Researcher: The target is a cnidarian restricted protein from Clytia hemisphaerica: MVLFGGRTSQYLLLLLLSIVPINASKYWQKIPENNHGIQPTTIVNEAEDLQPNNLVLFIPILSNEWIVQLHFKLLAEHAGESKWCNIIHVTKGQNNIVYGDRTPAIFFDKTTMRLGIGSAVNGSKNYARYPTVQYNTEYNVEIHQRDKSGGVYKYSILLNGEEIHSIDNTQAQQFYDMKVYISDPWFPACNGWIKHVKITNFL

The starting binder is a nanobody: EVQLVESGGGLVQAGGSLGLSCSASGLTFSRSLMGWYRQAPGKQREFVARITVGGNTNYADTVKGRFTISRDNAKNTVYLQMNSLKPEDTAVYYCSSIGGGLDHYWGQGTLVTVSS

In silico complex, binder last:
């Protein structure tokens, strides 16, 4: 019986030397996003007017790790007494009663011209950020909760491709029986449209 | 396993009407986003209509006012009523569903041919 000799090491060394490129590190290269082979699910593709109390679907299990992406345009001030209108709301079931009722939710305040982007982060039911927006302008919003290490997740918000906020979430949680509203039943719908709504659920 | 089975396709004269249906099994139909897409020869699959869990509907601009999507949760069935058909509506029509785990499911399609 002839067991493996030490001849395989020469091939391994030659392959390693041929694979290692001469580094031209003078220029930054964009690191590809690692999505673990998971593709986004397109919920809305073509532009649709926002409609109140529009339950789109259920997500039985929402992972600790997820991405919600959308494009929207606000056309004019929404009607009614509420300062806030809703664009999208992903929830365990209620507006803001328990941790997971906003994961995420996106609102607009017509009196300040700011979005309210809230999520379940670090024990806050509504960890919120308030970027300023304008009517008749299309925005690309991405909200990411991505695995970092050791049970810690990076929670981040991108507006038109620019990361405008990032924080470590040490209390990321899997949620069950999630509802996706475009838009929710608790606030008036914003006066505008939404398109390219995608959810990536890293299960 | 999820199965979506379309029926009702066939040959119809321009200006005529045709009703499609899609029977779903292996999913919780009442909790799923349902829709119709179509693919003409040599073209990409395109959106036609969708209906949400809450019953809200959306249509591609090319079919607004002519097509109506509806659902019957008791029968696990989604429908597409197509009126005022044009030769440009000739395509294979696919039922679609997004449900548990955000998986996108497709039927095998039903051919609609609109003759002039």
């Amino acid at each position: 019986m002839v067991l493996f000799g030490g001849r395989t090491s020469q091939y391994l060394l030659l392959l390693l030397l041929s694979i290692v490129p001469i580094n031209a590190s003078k220029y930054w290269q964009k690191i590809p996003e690692n999505n673990h082979g998971i593709q986004p699910t397109t919920i809305v593709n073509e532009a649709e007017d926002l409609q109140p109390n529009n339950l789109v679907l259920f997500i039985p299990i929402l992972s600790n790790e997820w991405i919600v992406q959308l494009h929207f345009k606000l056309l004019a001030e929404h009607a009614g007494e509420s300062k806030w209108c809703n664009i999208i709301h992903v929830t365990k079931g209620q507006n803001n009663i328990v941790y997971g009722d906003r994961t995420p939710a996106i609102f607009f305040d017509k009196t300040t011209m700011r979005l309210g982007i809230g999520s379940a982060v670090n024990g806050s039911k509504n960890y919120a950020r308030y970027p300023t927006v304008q009517y008749n302008t299309e925005y690309n919003v991405e909200i990411h909760q991505r695995d970092k290490s050791g049970g810690v997740y990076k929670y981040s918000i991108l507006l038109n491709g620019e990361e405008i906020h990032s924080i470590d979430n040490t209390q990321a949680q899997q949620f069950y029986d999630m509802k996706v509203y475009i838009s929710d039943p608790w606030f008036p719908a914003c006066n505008g449209w939404i398109k390219h709504v995608k959810i990536t659920n890293f299960l | 396993e999820v199965q979506l089975v379309e029926s009702g396709g066939g040959l119809v004269q321009a200006g005529g009407s045709l009703g499609l249906s899609c029977s779903a099994s292996g999913l919780t139909f009442s909790r799923s986003l349902m829709g119709w897409y179509r693919q003409a020869p040599g073209k990409q699959r395109e959106f036609v209509a969708r209906i949400t869990v809450g019953g809200n509907t959306n249509y591609a601009d090319t079919v607004k006012g002519r097509f109506t999507i509806s659902r019957d949760n008791a029968k696990n069935t989604v429908y597409l009523q197509m009126n005022s058909l044009k030769p440009e509506d000739t395509a294979v029509y696919y039922c679609s569903s997004i449900g548990g785990g955000l998986d996108h499911y497709w039927g095998q399609g039903t051919l609609v041919t609109v003759s002039s």

Where do they meet?

Modeller: Mainly along the target's strands at Thr41 to Val44 and Asn54 to Ile59, with Ile199 nearby and acidic Glu48 and Asp177 in loops. The binder's CDR2 hydrogen-bonds to the backbone of target Leu55 and Val56, while CDR1 and CDR3 cover neighbouring hydrophobic side chains. Numbering is sequential along each chain, not an antibody scheme. All structures and binding changes here are computed from modelled interfaces, not measured.

Researcher: Each design is compared with the best so far, the incumbent, and each swap is in the binder. What does p.Gly54Ser do in CDR2?

Modeller: It is expected to enhance affinity greatly, and becomes the incumbent. Glycine offered only a backbone hydrogen bond to target Leu55. Serine keeps that, rests against Leu55, and adds bonds to its backbone and to target Asn54. Binder Asn56 loses its bond to Asn54, but the new hydroxyl probably more than compensates.

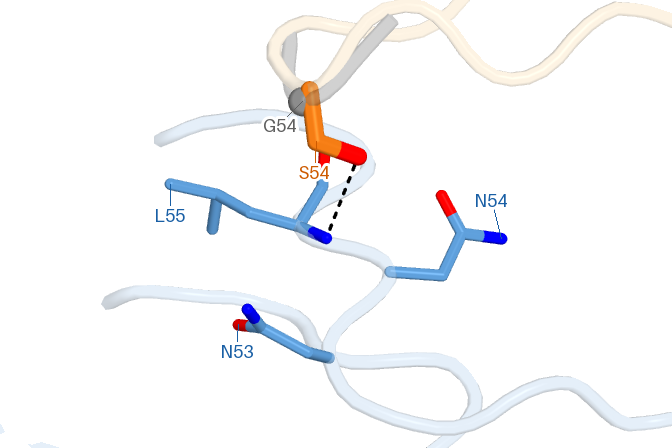
The p.Gly54Ser swap beside target Asn53, Asn54 and Leu55, with the old side chain gray, the new orange and the target blue. Only one of the repeated predictions is pictured each time, with dashes for its possible hydrogen bonds; the discussion ignores those that don't recur across predictions.

Researcher: And p.Thr52Val, in the same loop?

Modeller: That is predicted to be harmful. Valine has threonine's shape and still touches target Val56, but without the hydroxyl it cannot hydrogen-bond to target Asn54. Binder Ser54 also loses a bond to the target's Leu55 backbone, suggesting that Thr52 supports a polar network.

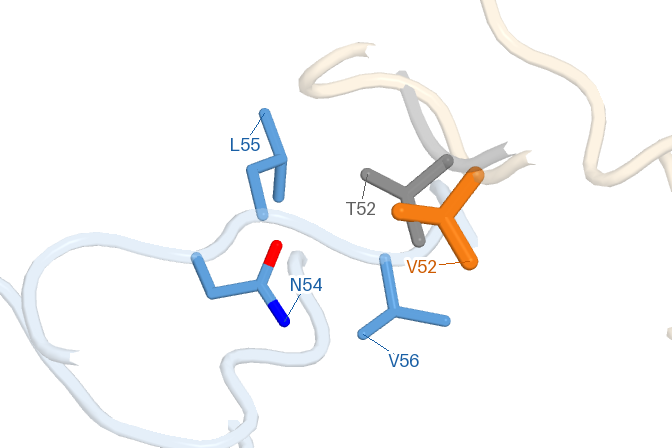
The p.Thr52Val swap with target Asn54, Leu55 and Val56.

Researcher: What about p.Gly100Thr in CDR3?

Modeller: Affinity is expected to fall. Glycine only grazes target Pro60, whereas threonine lies against it. That added contact doesn't explain the loss, though the loop may need glycine's flexibility.

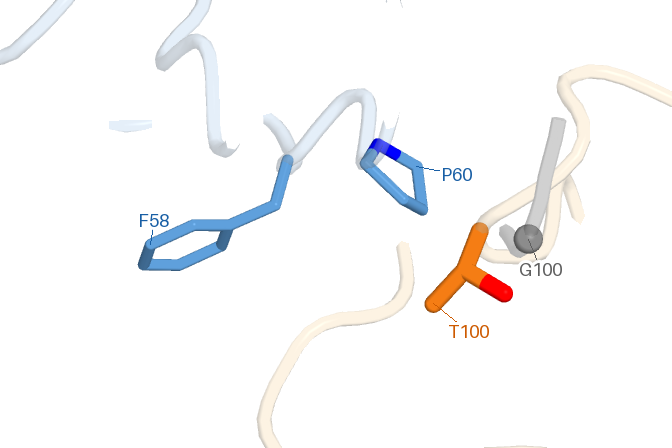
The p.Gly100Thr swap near target Phe58 and Pro60.

Researcher: How does p.Leu102Met fare, further along CDR3?

Modeller: It is predicted to be harmless, with no real gain, so leucine stays. Both residues hydrogen-bond through their backbone to target Thr41 and touch Thr41, Ile59 and Ile199. Methionine also reaches target Leu57 and Asn201, while binder Asp61 comes near the like-charged target Glu46. The patch seems to accept either aliphatic chain.

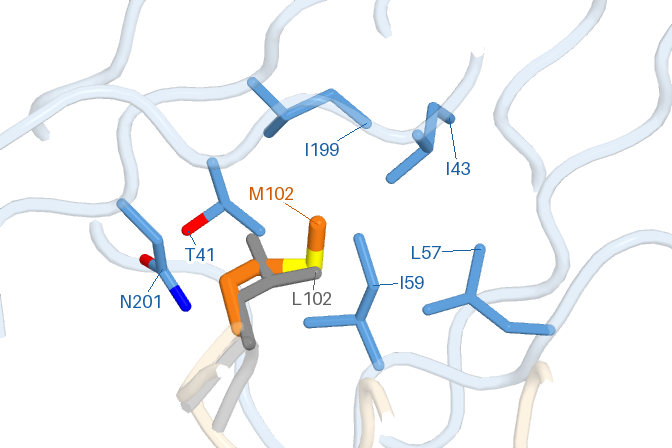
The p.Leu102Met swap among target Thr41, Ile43, Leu57, Ile59, Ile199 and Asn201.

Researcher: Back in CDR2, what follows from p.Asn56Asp?

Modeller: A large drop in affinity is expected. Asparagine hydrogen-bonded to target Gln51 and lay against Asn54. Aspartate bonds to Asn54 instead and puts a negative charge near target Glu48. The binder shifts, and its Ile98 leaves target Leu57. Charge repulsion is the likely cause.

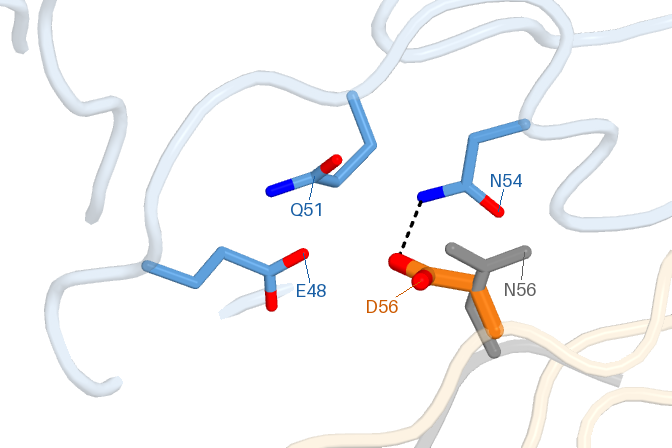
The p.Asn56Asp swap with target Glu48, Gln51 and Asn54.

Researcher: And p.Leu33Ile in CDR1?

Modeller: The swap is predicted to be very harmful. Leucine touched target Ile43 and Val56. Isoleucine trades Ile43 for Leu57, which binder Ile98 then no longer touches. The two are equally hydrophobic, so branching closer to the backbone probably upsets the fit.

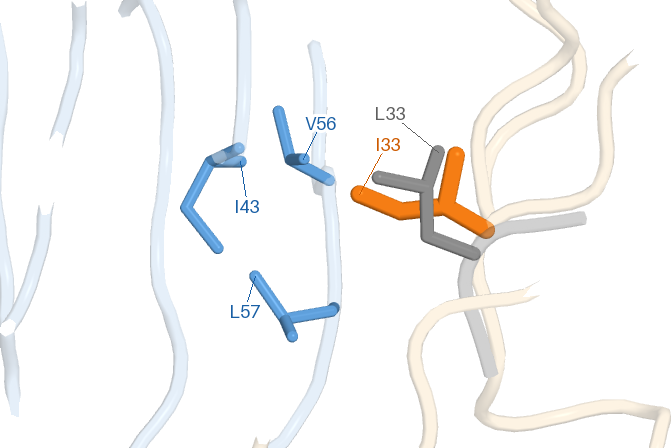
The p.Leu33Ile swap beside target Ile43, Val56 and Leu57.

Researcher: What happens with p.Arg50Lys in CDR2?

Modeller: This is predicted to be helpful, and joins Ser54 in the incumbent. Lysine preserves arginine's salt bridge with target Glu48 and adds a hydrogen bond to the backbone of target Ile43. Its compact charged tip may reach both partners more easily.

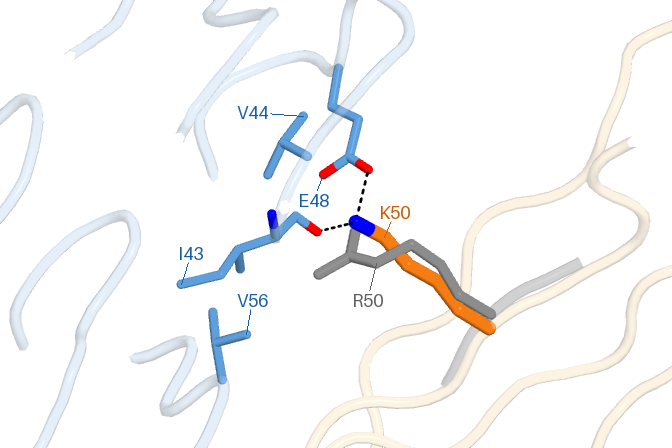
The p.Arg50Lys swap with target Ile43, Val44, Glu48 and Val56.

Researcher: How about p.Arg31Ile in CDR1?

Modeller: It is expected to reduce affinity. Isoleucine retains the backbone bond and side-chain contact with target Phe58 and also reaches Pro60, but arginine's salt bridge to target Asp177 is gone. The extra hydrophobic contact apparently cannot replace that charge pair.

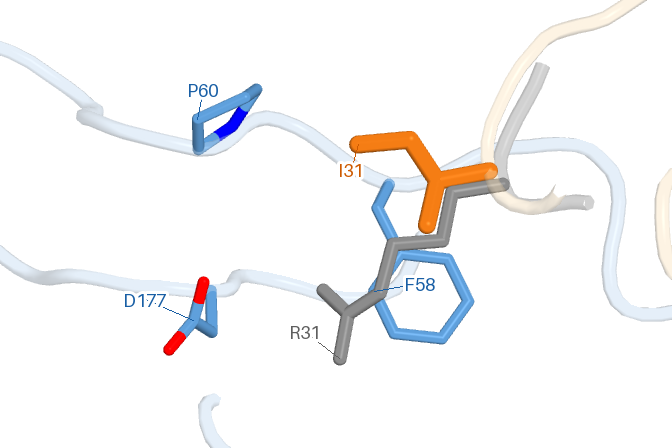
The p.Arg31Ile swap near target Phe58, Pro60 and Asp177.

Researcher: Suppose p.Arg31Lys in CDR1 comes with p.Thr52Lys and p.Val53Tyr in CDR2?

Modeller: Together they are predicted to be severely harmful. In the incumbent, Arg31 pairs with target Asp177, Thr52 bonds to Asn54 and Leu55, and Val53 lies along Leu55 to Phe58. The variant cannot be placed reliably, so its contacts are unknown. Crowding at the strand is plausible, but no single swap can be blamed.

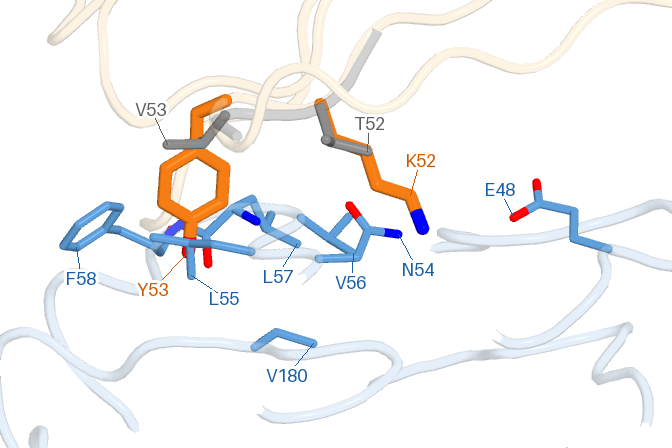
The p.Val53Tyr and p.Thr52Lys swaps laid onto the earlier design's pose, near target Glu48 and Asn54 to Phe58.

Researcher: What does p.Leu102Phe do in CDR3?

Modeller: Reduced affinity is expected. Phenylalanine keeps leucine's contacts with target Thr41, Ile59 and Ile199 and adds Ile43 and Leu57, so the contacts alone give no reason. Since methionine is tolerated, a rigid ring may fit less comfortably than a flexible chain.

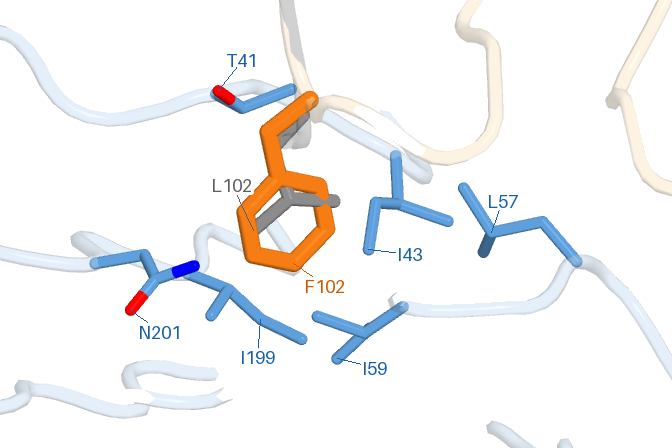
The p.Leu102Phe swap among target Thr41, Ile43, Leu57, Ile59, Ile199 and Asn201.

Researcher: And p.Val53Ile in CDR2?

Modeller: That is expected to reduce affinity sharply. Valine forms backbone hydrogen bonds with target Leu55 and Val56. Isoleucine still touches Leu55 to Phe58 but loses the Val56 bond, and binder Ser54 loses its bond to target Asn54. The extra carbon may pry the loop from the strand.

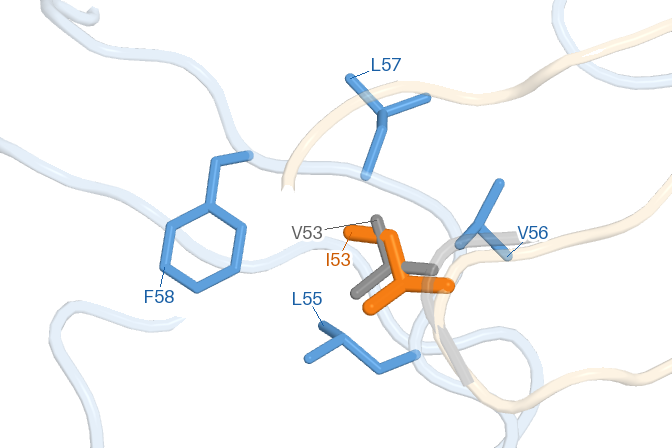
The p.Val53Ile swap against target Leu55, Val56, Leu57 and Phe58.

Researcher: What about p.Val53Met at the same spot?

Modeller: Methionine is predicted to be highly harmful as well. Valine sat snugly along the target strand, whereas this design has no dependable placement from which to read contacts. With the isoleucine result, it suggests little room for anything larger than valine.

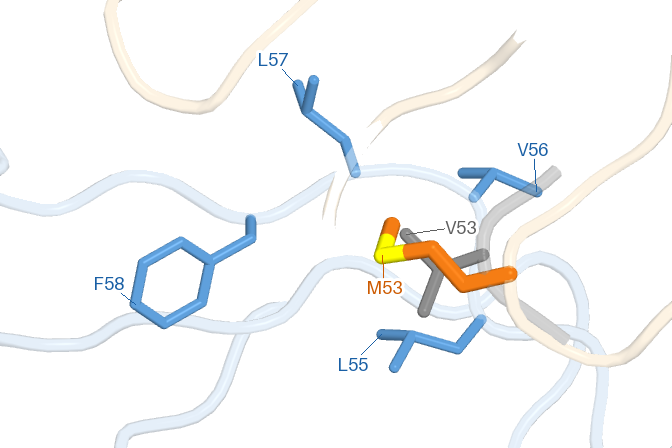
The p.Val53Met swap with target Leu55, Val56, Leu57 and Phe58.

Researcher: How does p.Leu33Gly turn out in CDR1?

Modeller: It is expected to reduce affinity substantially. Leucine rested on target Val56, which glycine scarcely reaches. Backbone bonds from binder Arg31 to target Phe58 and from binder Val53 to target Val56 also disappear. Leucine's particular shape and bulk may brace both loops.

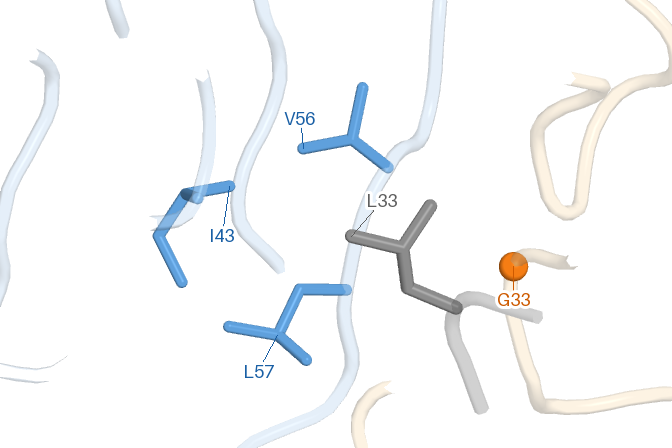
The p.Leu33Gly swap near target Ile43, Val56 and Leu57.

Researcher: Take p.Leu33Phe in CDR1 with p.Lys50Asn and p.Thr52Ser in CDR2. What then?

Modeller: The combination is predicted to be very harmful. Phenylalanine spreads beyond target Val56 to Ile43, Val44 and Leu57, and serine keeps threonine's contacts. Asparagine, however, offers only a hydrogen bond to target Glu48 in place of lysine's salt bridge and Ile43 bond. Backbone bonds to target Phe58 and Val56 go too. Lost charge and added bulk could both contribute.

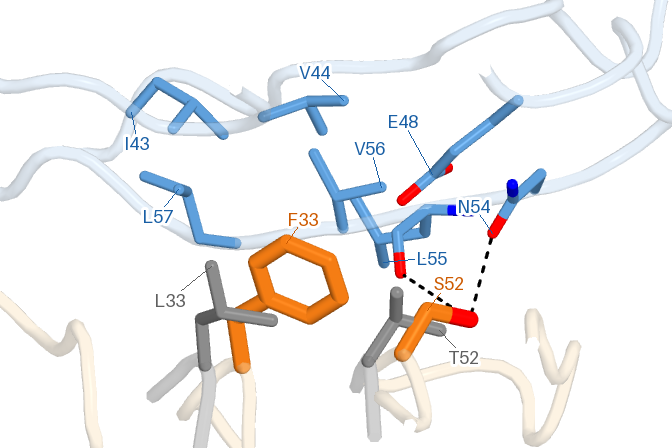
The p.Leu33Phe and p.Thr52Ser swaps near target Ile43, Val44, Glu48 and Asn54 to Leu57.

Researcher: And p.Lys50Arg, p.Thr52Val and p.Ser54Gly, all in CDR2?

Modeller: A steep loss of affinity is expected. Arginine keeps the salt bridge to target Glu48 but drops the Ile43 bond. Valine and glycine remove the hydroxyls that bonded to target Asn54 and Leu55. This agrees with the single swaps, which favored lysine, threonine and serine over these residues.

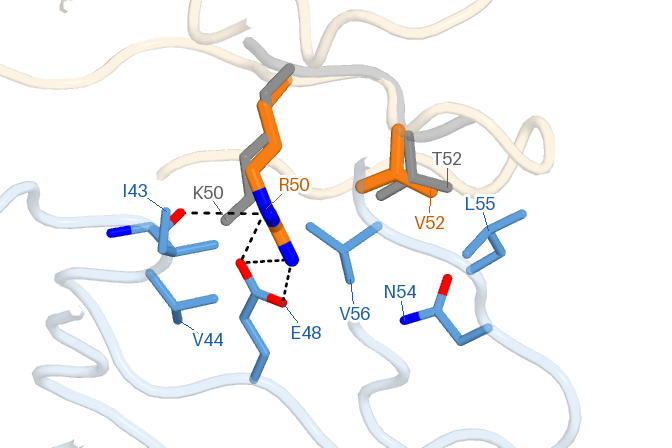
The p.Thr52Val and p.Lys50Arg swaps near target Ile43, Val44, Glu48 and Asn54 to Val56.

Researcher: What about p.Thr52Tyr and p.Asn58Gly in CDR2, with p.Asp103Ile in CDR3?

Modeller: This set is expected to enhance affinity, and all three enter the incumbent. Tyrosine gives up threonine's bonds to target Asn54 and Leu55, but hydrogen-bonds to Glu48 and lies against Glu48, Asn54 and Val56. Glycine abandons asparagine's contact with Glu48, perhaps making room for the ring. Position 103 has no stable target contact either way. Binder Asn56 regains its bond to target Asn54, while binder Lys50 loses its Ile43 bond and binder Leu33 leaves Val56. No swap can be credited separately.

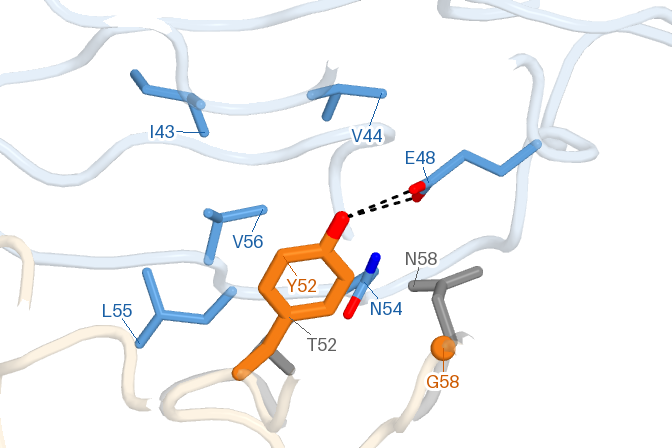
The p.Thr52Tyr and p.Asn58Gly swaps near target Ile43, Val44, Glu48 and Asn54 to Val56.

Researcher: How do p.Tyr52Met and p.Ser54Glu in CDR2 fare with p.Gly101Leu in CDR3?

Modeller: They are predicted to be strongly harmful, so the incumbent stands. Tyr52 bonded to target Glu48, Ser54 bonded to Asn54 and Leu55, and Gly101 brushed Pro60 and Asn201. No trustworthy arrangement emerges for the variant. Losing both hydroxyls, adding an acid or enlarging the glycine could each matter.

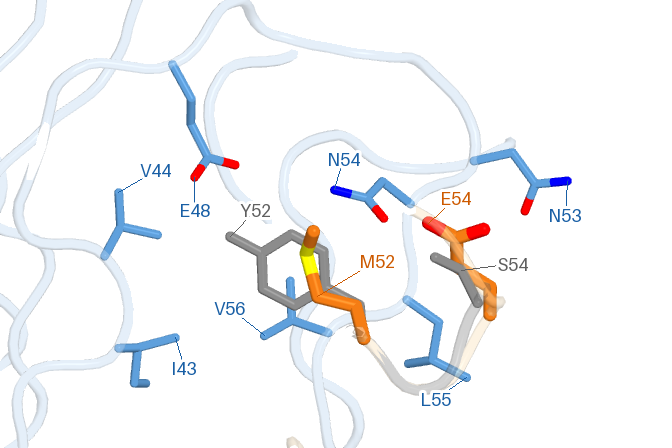
The p.Tyr52Met and p.Ser54Glu swaps laid onto the earlier design's pose, near target Ile43, Val44, Glu48 and Asn53 to Val56.

Researcher: Which design is best overall?

Modeller: The one carrying p.Arg50Lys, p.Thr52Tyr, p.Gly54Ser, p.Asn58Gly and p.Asp103Ile. Its interface is modelled with confidence, and it is expected to bind far better than the start. Its sequence is: EVQLVESGGGLVQAGGSLGLSCSASGLTFSRSLMGWYRQAPGKQREFVAKIYVSGNTGYADTVKGRFTISRDNAKNTVYLQMNSLKPEDTAVYYCSSIGGGLIHYWGQGTLVTVSS

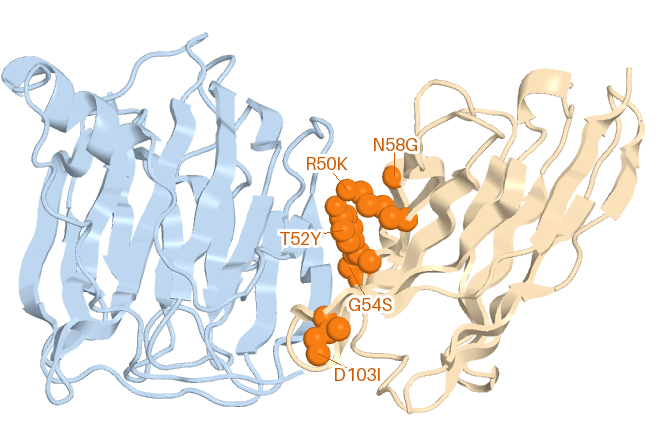
The whole final complex, with the target pale blue, the binder pale orange and side chains that differ from the start as orange spheres.

Researcher: So what does this target want from a binder?

Modeller: The predictions favor close backbone pairing with the target's Leu55 to Phe58 strand, with a compact valine at binder position 53 and a serine at 54 bonding to target Asn54 and Leu55. At 52 they favor a hydroxyl: threonine, or tyrosine in the company of Gly58 and Ile103. Positive charges should meet the target's acids, with Lys50 facing Glu48 and Arg31 facing Asp177. For the hydrophobic surface, leucine is preferred at 33, and leucine or methionine at 102.

They disfavor an acid at 56 near target Glu48, larger residues at 53, isoleucine or glycine at 33, threonine at 100 and phenylalanine at 102. Extra hydrophobic contact alone brings no predicted gain here, especially when it costs a backbone hydrogen bond or a salt bridge.